# Nanobody variants against dynein light chain roadblock

Target, dynein light chain roadblock from Eumetazoa: AEIEETLKRLQSQKGVIGLIVINSEGIPVRTTMDNATTVQYASLLHSLVANARNCVRDTDPQNDLTFLRVRSKKHEIMIAPDKDYMLIVIQNPSE

Starting nanobody, numbered sequentially along its chain: EVQLVESGGGLVQPGGSLRLSCAASGFTSRIIIMGWFRQAPGQEREFVALINTKFGIPDYEDSAKGRFTISRDNAKNTVYLQMNSLKPEDTGVYFCAALVYSPERPDVVDYWGQGTQVTVSS

This is the structural model for those sequences.
């Protein structure tokens, strides 16, 4: 709680729009965003990560996806998949 | 299920430097963020620095910016706080903190070390 409250304050100051933690099944377990936005990001990004992981593994079966960055006109989405959870950070595009 | 052990505190004169270490053990792959908070006697615990374990992006409290540097050795699951240009106002107990995913709850949970004393005094 104390660490999360600090993160929310810092993120609002740095142009970070949201942070979402999802479990291995794609279900959000923690979010700084509203529920509807969280569910939408979690669902779509879980599917995107699965496809990106397949591409990496199909290219080299000994490899695995560790980091995915998607930059769009309005946002940059940083995604760090891991064994137990996936961290998603949505922020303004950075230089 | 995650343990945090701080070291490196001590007595130092104003203008001096200290380097704090926090070693994490247990289910360290579940750590999302690590960092440092401090508490002076009779005061609330306050944020000093945090670092995201996955992206390596640091955040600092305003008074620490430019004087303190947080860094991380992922291989050792250890976070460091290099504190330069120390002032008497920096005196306090420095706690290592971690934000950890707990699949059992499931939820994200705060973990804290026992703290290491930093005293800046002439």
């Amino acid at each position: 709680a104390e660490i999360e409250e600090t993160l929310k304050r810092l993120q609002s100051q740095k142009g970070v729009i949201g942070l979402i933690v999802i479990n291995s099944e794609g279900i959000p377990v923690r979010t700084t965003m509203d529920n509807a936005t969280t569910v939408q990001y979690a669902s779509l990004l879980h599917s995107l990560v699965a496809n990106a992981r397949n591409c990496v593994r199909d290219t080299d079966p000994q490899n695995d996806l560790t980091f995915l960055r998607v930059r769009s006109k309005k946002h940059e989405i940083m995604i760090a998949p891991d064994k137990d959870y996936m961290l998603i950070v949505i922020q303004n595009p950075s230089e | 299920e995650v343990q945090l052990v701080e070291s490196g505190g001590g007595l130092v004169q104003p203008g001096g430097s200290l380097r704090l270490s926090c070693a994490a053990s247990g289910f360290t792959s579940r750590i999302i963020i690590m960092g440092w908070f401090r508490q002076a006697p009779g005061q609330e615990r306050e944020f000093v620095a945090l670092i995201n374990t996955k992206f390596g992006i640091p955040d600092y409290e305003d008074s620490a910016k430019g004087r303190f540097t947080i860094s991380r050795d992922n291989a050792k699951n250890t976070v460091y706080l290099q504190m330069n240009s120390l002032k008497p106002e920096d005196t306090g107990v420095y706690f290592c903190a971690a934000l950890v995913y707990s699949p059992e709850r499931p939820d994200v949970v705060d973990y804290w070390g026992q703290g290491t004393q930093v005293t800046v005094s002439s």

All structures and binding effects described here are computed predictions rather than measurements.

## The binding loops and the target's strands

Trial 1. Binder Ile32 rests against target Val21, Tyr85 and Leu87, and binder Leu99 against target Ile3. What do I32W and L99I do together?

Result: The pair is predicted to be very harmful, and no reliable binding pose emerges. Tryptophan may be too bulky here, though either replacement could contribute. The parent sequence, meaning the best design so far, stays unchanged.

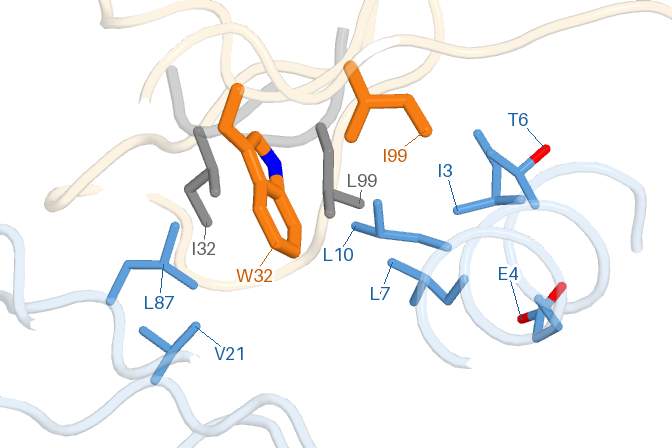
I32W and L99I near target Ile3, Val21 and Leu87, with old side chains gray, new ones orange and target residues blue. Here and below, any dashes link polar atoms that lie close in one sampled model; a bond that most other predictions lack is treated as absent in the text.

Trial 2. Binder Thr53 has no steady target contact, while binder Asp107 forms a salt bridge with target Arg30. What follows from T53V with D107Q?

Result: The predicted effect is harmful, leaving the binder's placement uncertain. Neutral glutamine cannot keep the charge pairing, a plausible cost that is not separated from T53V.

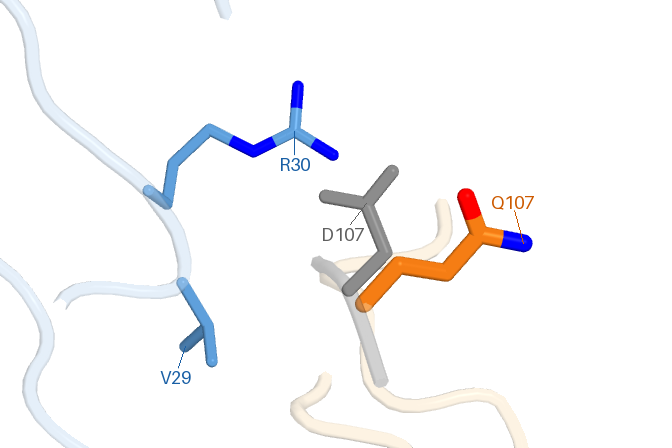
D107Q beside target Val29 and Arg30.

Trial 3. Binder Phe55 lies on target Phe67, Met78, Ile79, Ala80, Leu87 and Val89, and binder Tyr101 on target Val29, Asp84 and Tyr85. How do F55L and Y101F fare?

Result: Together they are predicted to be harmful. Without a dependable pose, the lost ring at 55 and the lost hydroxyl at 101 are both possible causes.

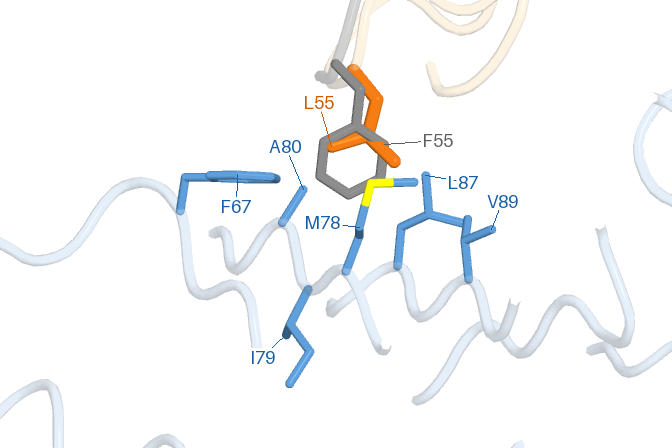
F55L among target Phe67, Met78, Leu87 and Val89.

Trial 4. Binder Asp107 pairs with target Arg30, and binder Val108 touches target Val21 and Arg30. What happens when D107E and V108L lengthen both side chains?

Result: The prediction is harmless, with no gain, so neither is kept. Glu107 only grazes target Arg30, while Leu108 stays against it but leaves target Val21. This area seems to tolerate a little extra length.

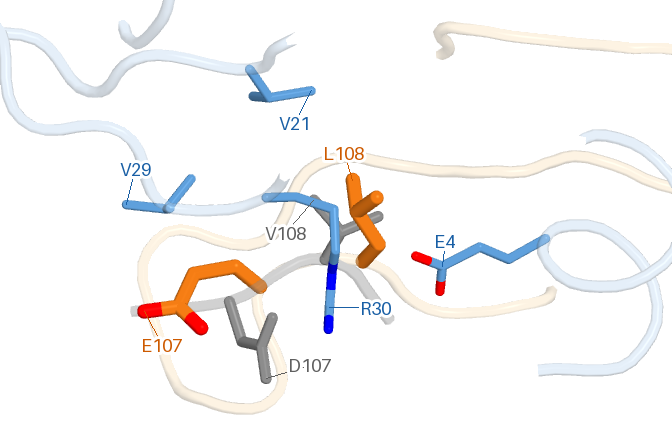
D107E and V108L near target Val21 and Arg30.

## The target's acidic loop

Trial 5. Binder Lys54 lies along target Ala80, Tyr85 and Leu87 and forms a salt bridge with target Asp82. What does K54A do?

Result: This replacement is predicted to be harmful, and the pose becomes uncertain. Alanine probably gives up two things at once: lysine's charge and the packing of its long hydrocarbon stem.

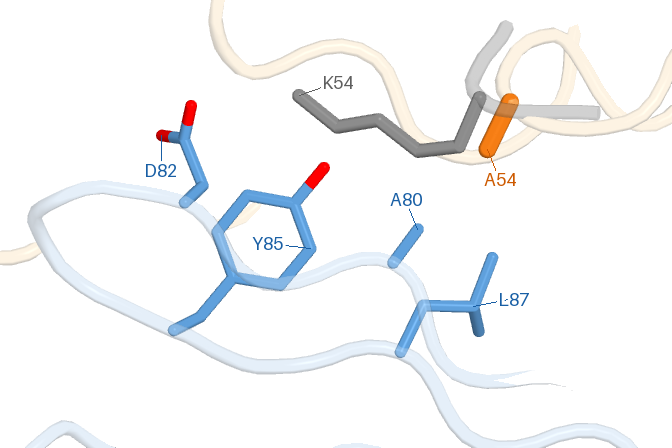
K54A beside target Ala80, Asp82, Tyr85 and Leu87.

Trial 6. Binder Arg30 leans on target Asp84 and pairs with its charge. How does R30V compare?

Result: Valine is predicted to be harmful, with no well-defined complex. A short, nonpolar side chain presumably cannot stand in for arginine opposite this acidic loop.

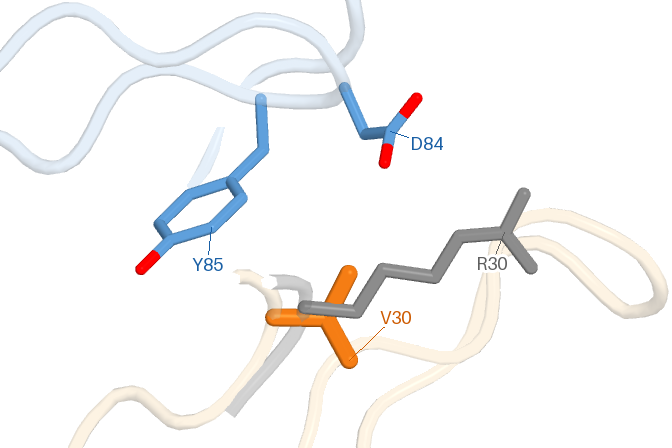
R30V near target Asp84 and Tyr85.

## CDR3 and nearby CDR1

Trial 7. Binder Ala98 just brushes target Ile3, and binder Val108 meets target Val21 and Arg30. What comes of A98Y with V108K?

Result: The combination is predicted to be very harmful and yields no trustworthy pose. Tyrosine may crowd the base of CDR3, and lysine may be repelled by target Arg30.

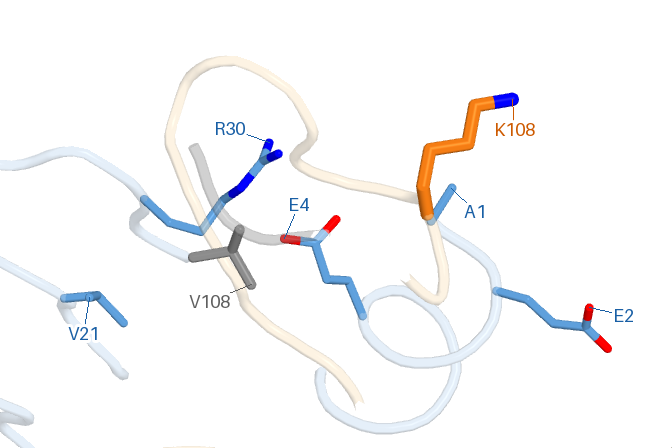
V108K, laid onto the parent's pose, near target Val21 and Arg30.

Trial 8. Binder Asp110 hydrogen-bonds to the backbone of target Ala1 and Glu2 and touches target Ile3, which binder Ala98 skims. What about A98Y with D110Y?

Result: A very harmful effect is predicted, and the new contacts cannot be assigned. A98Y is a suspect shared with the previous trial, but losing aspartate's hydrogen bonds could also matter.

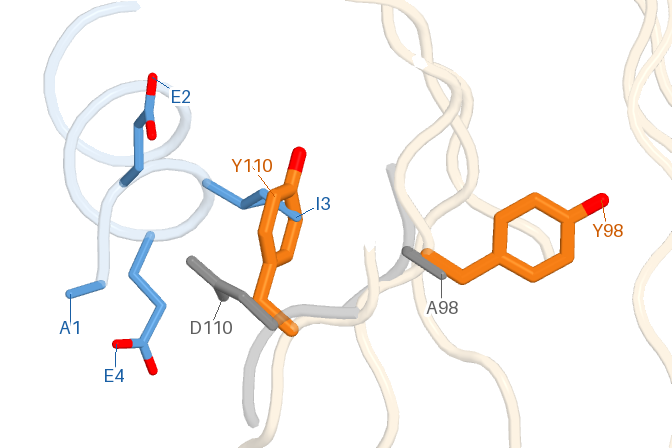
A98Y and D110Y, laid onto the parent's pose, near target Ala1, Glu2 and Ile3.

Trial 9. Binder Tyr101 spans target Val29, Asp84 and Tyr85. What is the effect of Y101S?

Result: Serine is predicted to be harmful, with the pose unresolved. It retains a hydroxyl, so the ring's reach and surface are probably what is missed.

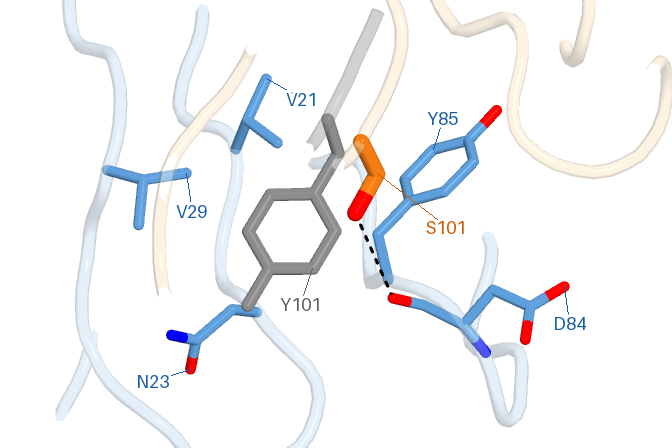
Y101S near target Val29, Asp84 and Tyr85.

Trial 10. Binder Ile32 sits among target Val21, Tyr85 and Leu87. What does I32W do alone?

Result: It is predicted to be harmful and gives no reliable pose, perhaps because the indole overfills the space. The larger loss in trial 1 suggests that L99I adds a cost there.

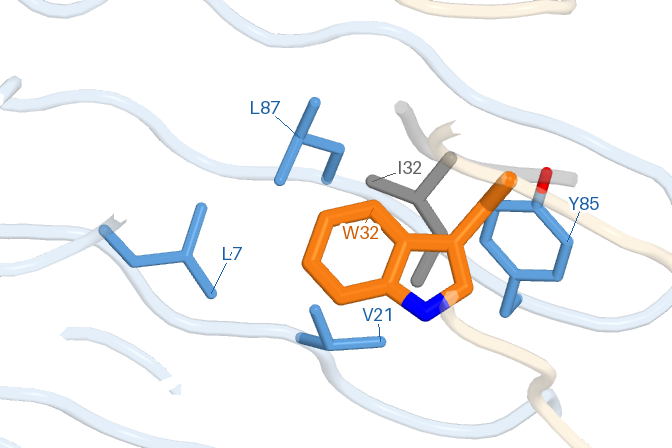
I32W among target Leu7, Val21, Tyr85 and Leu87.

Trial 11. Binder Pro106 rests on target Val29. How does P106D fare?

Result: The replacement is predicted to be helpful and enters the parent sequence. Asp106 touches target Asn23 and hydrogen-bonds to it, which proline's side chain cannot do and which likely explains the gain. Elsewhere, a backbone hydrogen bond to target Tyr85 passes from binder Ile31 to Ser29, and binder Lys54 also bonds to that tyrosine.

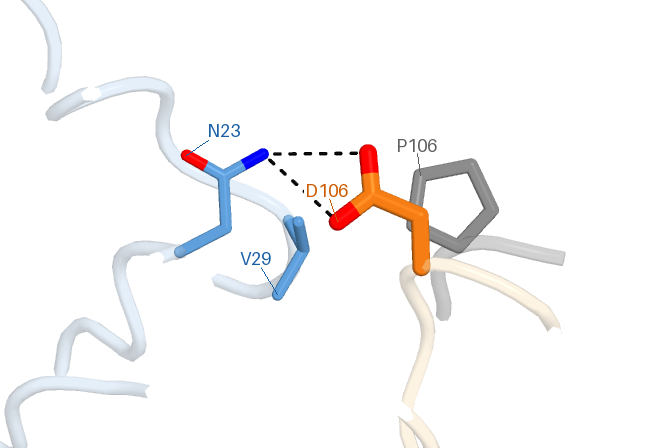
P106D beside target Asn23 and Val29.

Trial 12. Binder Tyr101 now contacts target Asn23 as well as Val29, Asp84 and Tyr85. What does Y101L change?

Result: Leucine is predicted to be harmful. It keeps target Asn23 and Tyr85 but loses Val29 and Asp84. As with serine, a smaller side chain seems unable to cover the whole patch.

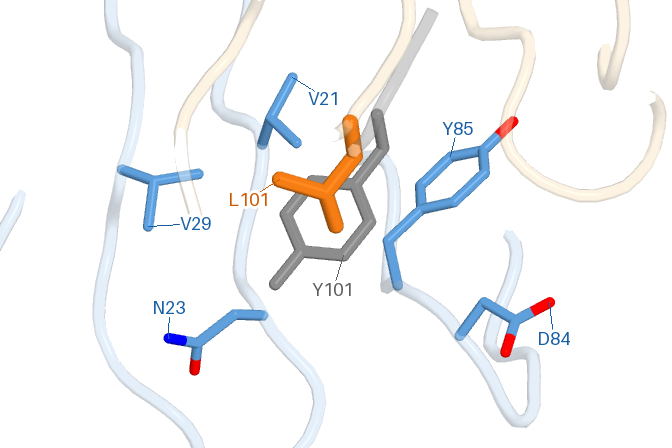
Y101L near target Asn23, Val29, Asp84 and Tyr85.

## CDR2 and its surroundings

Trial 13. Binder Lys54 engages target Ala80, Asp82, Tyr85 and Leu87, while binder Pro103 hardly reaches target Asp84. What do K54I and P103N do?

Result: The pair is predicted to be very harmful. Ile54 keeps only target Ala80 and Leu87. Asn103 settles against target Asp84, whose salt bridge with binder Arg30 disappears. Losing both charge pairs with the acidic loop is the likely reason.

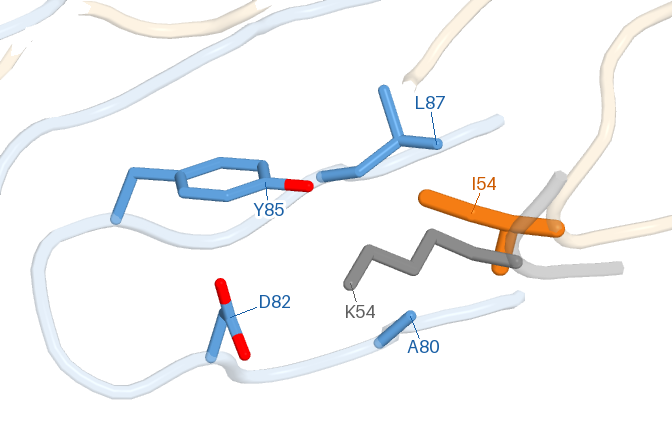
K54I beside target Ala80, Asp82, Tyr85 and Leu87.

Trial 14. Binder Asn52 lightly touches target Leu87 and Val89, and binder Asp59 lies against target Leu10. What follows from N52I with D59P?

Result: The predicted effect is helpful, and both join the parent sequence. Ile52 packs against target Leu10 and Val89, while Pro59 maintains the Leu10 contact. Isoleucine plausibly suits this nonpolar surface better than asparagine, although its share is not isolated.

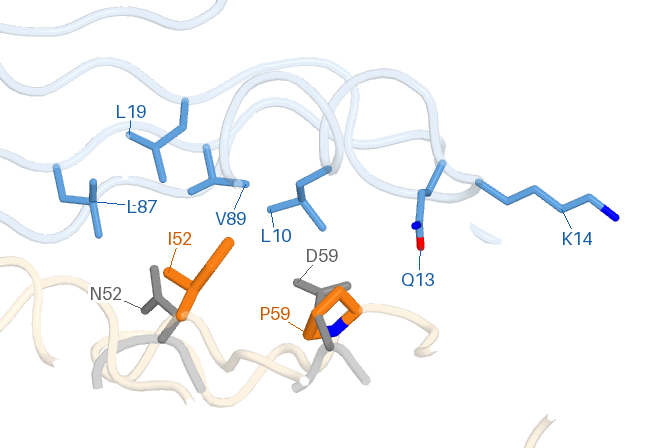
N52I and D59P near target Leu10, Leu87 and Val89.

Trial 15. Binder Val108 sits against target Val21 and Arg30. How does V108L fare by itself?

Result: Leucine is predicted to be harmless but no better, so valine stays. It touches the same two residues, suggesting that either aliphatic side chain serves.

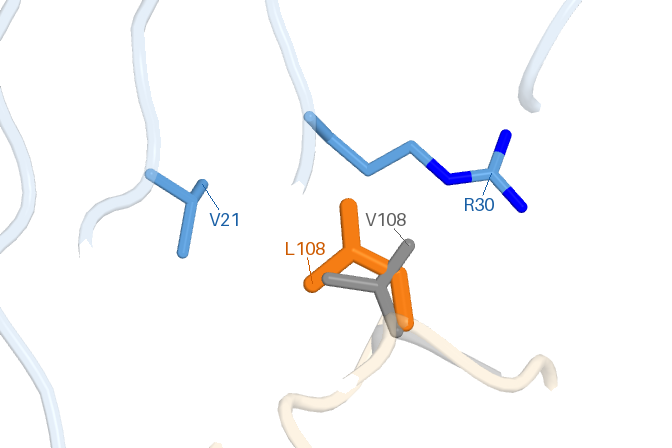
V108L beside target Val21 and Arg30.

Trial 16. Binder Arg30 pairs with target Asp84, and binder Lys54 with target Asp82 while touching Ala80 and Leu87. What comes of R30N with K54Y?

Result: These replacements are predicted to be harmful. Asn30 touches target Tyr85, and Tyr54 hydrogen-bonds to it while keeping the Ala80 and Leu87 contacts. The neutral interactions apparently do not make up for the lost salt bridges.

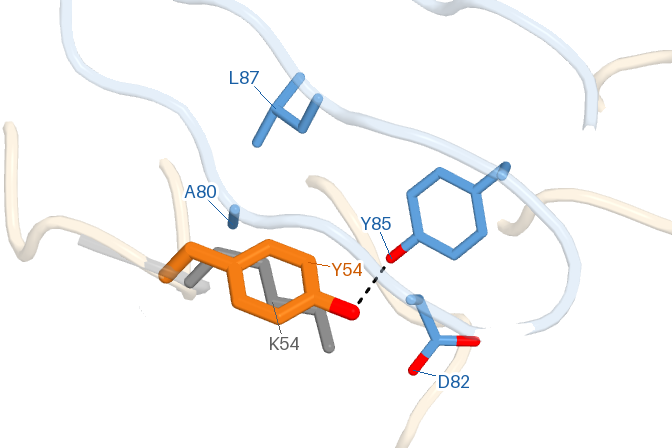
K54Y near target Ala80, Asp82, Tyr85 and Leu87.

Trial 17. Binder Pro58 makes no lasting target contact, and binder Pro59 touches target Leu10. What happens with P58T and P59D?

Result: The pair is predicted to be helpful and is carried into the parent sequence. Thr58 has no steady contact either, but Asp59 forms a salt bridge with target Arg9 and meets target Gln13. Removing both prolines may let aspartate reach that charge. Its return also hints that N52I drives the gain in trial 14.

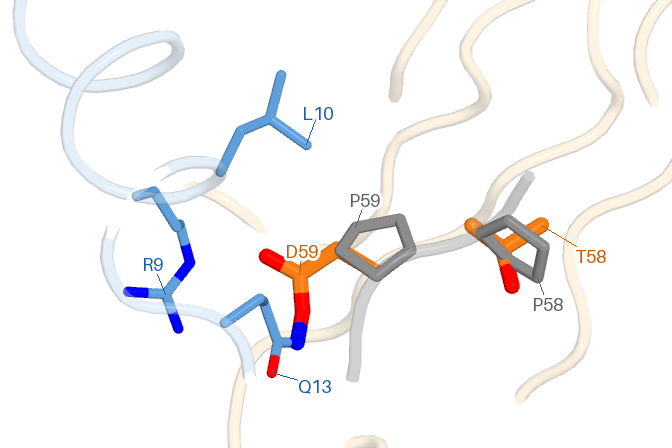
P58T and P59D near target Arg9, Leu10 and Gln13.

## The nonpolar patches and target Asn23

Trial 18. Binder Phe55 covers the target patch around Phe67 and Met78, and binder Asp106 hydrogen-bonds to target Asn23. What do F55L and D106W do?

Result: A very harmful outcome is predicted. Leu55 loses target Ile79, and Trp106 touches target Asn23 without the hydrogen bond. Binder Pro103 and Val108 also lose target Asp84 and Val21, respectively. Thinner packing and a disturbed CDR3 may both contribute.

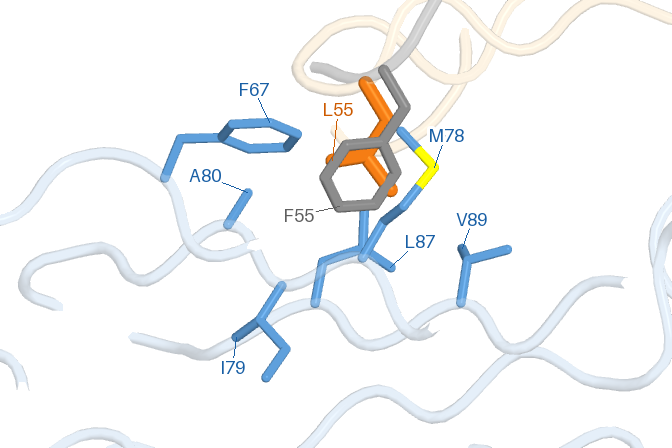
F55L among target Phe67, Met78, Ile79 and Val89.

Trial 19. Binder Leu99 meets target Ile3 and Thr6, while binder Asp106 bonds to target Asn23. How do L99W and D106G compare?

Result: Together they are predicted to be harmless, without a gain, and the parent sequence stands. Trp99 reaches target Ile3, Leu7 and Arg30, whereas Gly106 loses the hydrogen bond and only skims target Val29. The broader packing may offset that loss.

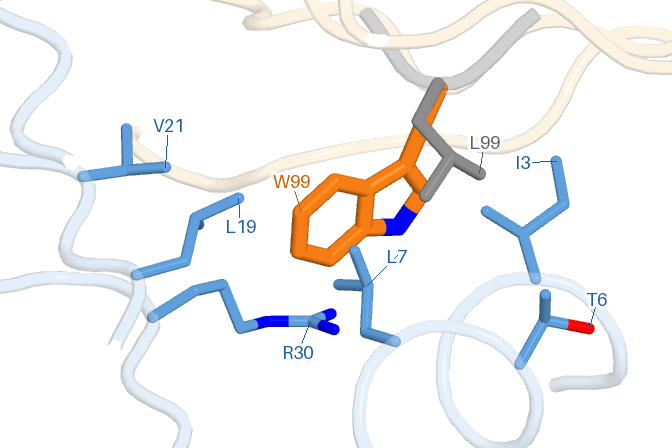
L99W near target Ile3, Thr6, Leu7 and Arg30.

## The whole interface

The best design comes from trial 17. It differs from the start by N52I, P58T and P106D and is predicted to bind far better, with a confidently modelled interface.

Its sequence: EVQLVESGGGLVQPGGSLRLSCAASGFTSRIIIMGWFRQAPGQEREFVALIITKFGITDYEDSAKGRFTISRDNAKNTVYLQMNSLKPEDTGVYFCAALVYSPERDDVVDYWGQGTQVTVSS

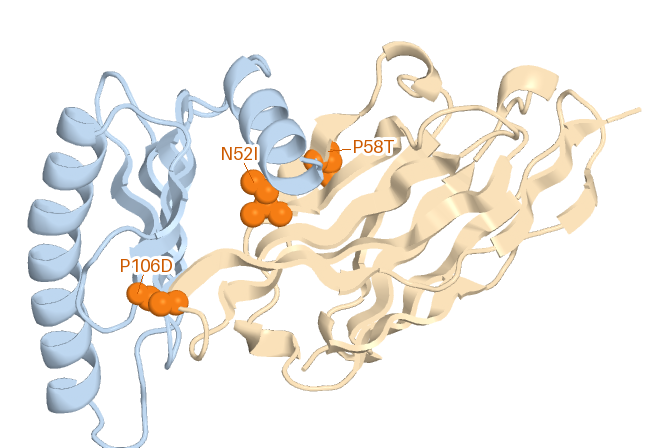
The final complex, with the target pale blue, the binder pale orange and side chains that differ from the start as orange spheres.

The predictions favor a nonpolar center on the target's strands: Ile32 against target Val21, Tyr85 and Leu87, and Phe55, Ile52 and Ile57 on the patch around target Met78 and Val89. Binder position 101 does best with tyrosine's broad ring, position 108 accepts valine or leucine, and Leu99 covers target Ile3 and Thr6 on the helix.

Around that center, they favor matched charges. Binder Arg30 and Lys54 face target Asp84 and Asp82, binder Asp59 and Glu61 face target Arg9, and binder Asp107 faces target Arg30. Binder Asp106 adds a hydrogen bond to target Asn23.

They disfavor removing the binder's positive charges at 30 and 54, placing tryptophan at 32 and shrinking 101. Leucine at 55 and tyrosine at 98 also look risky, although both appear only alongside other replacements.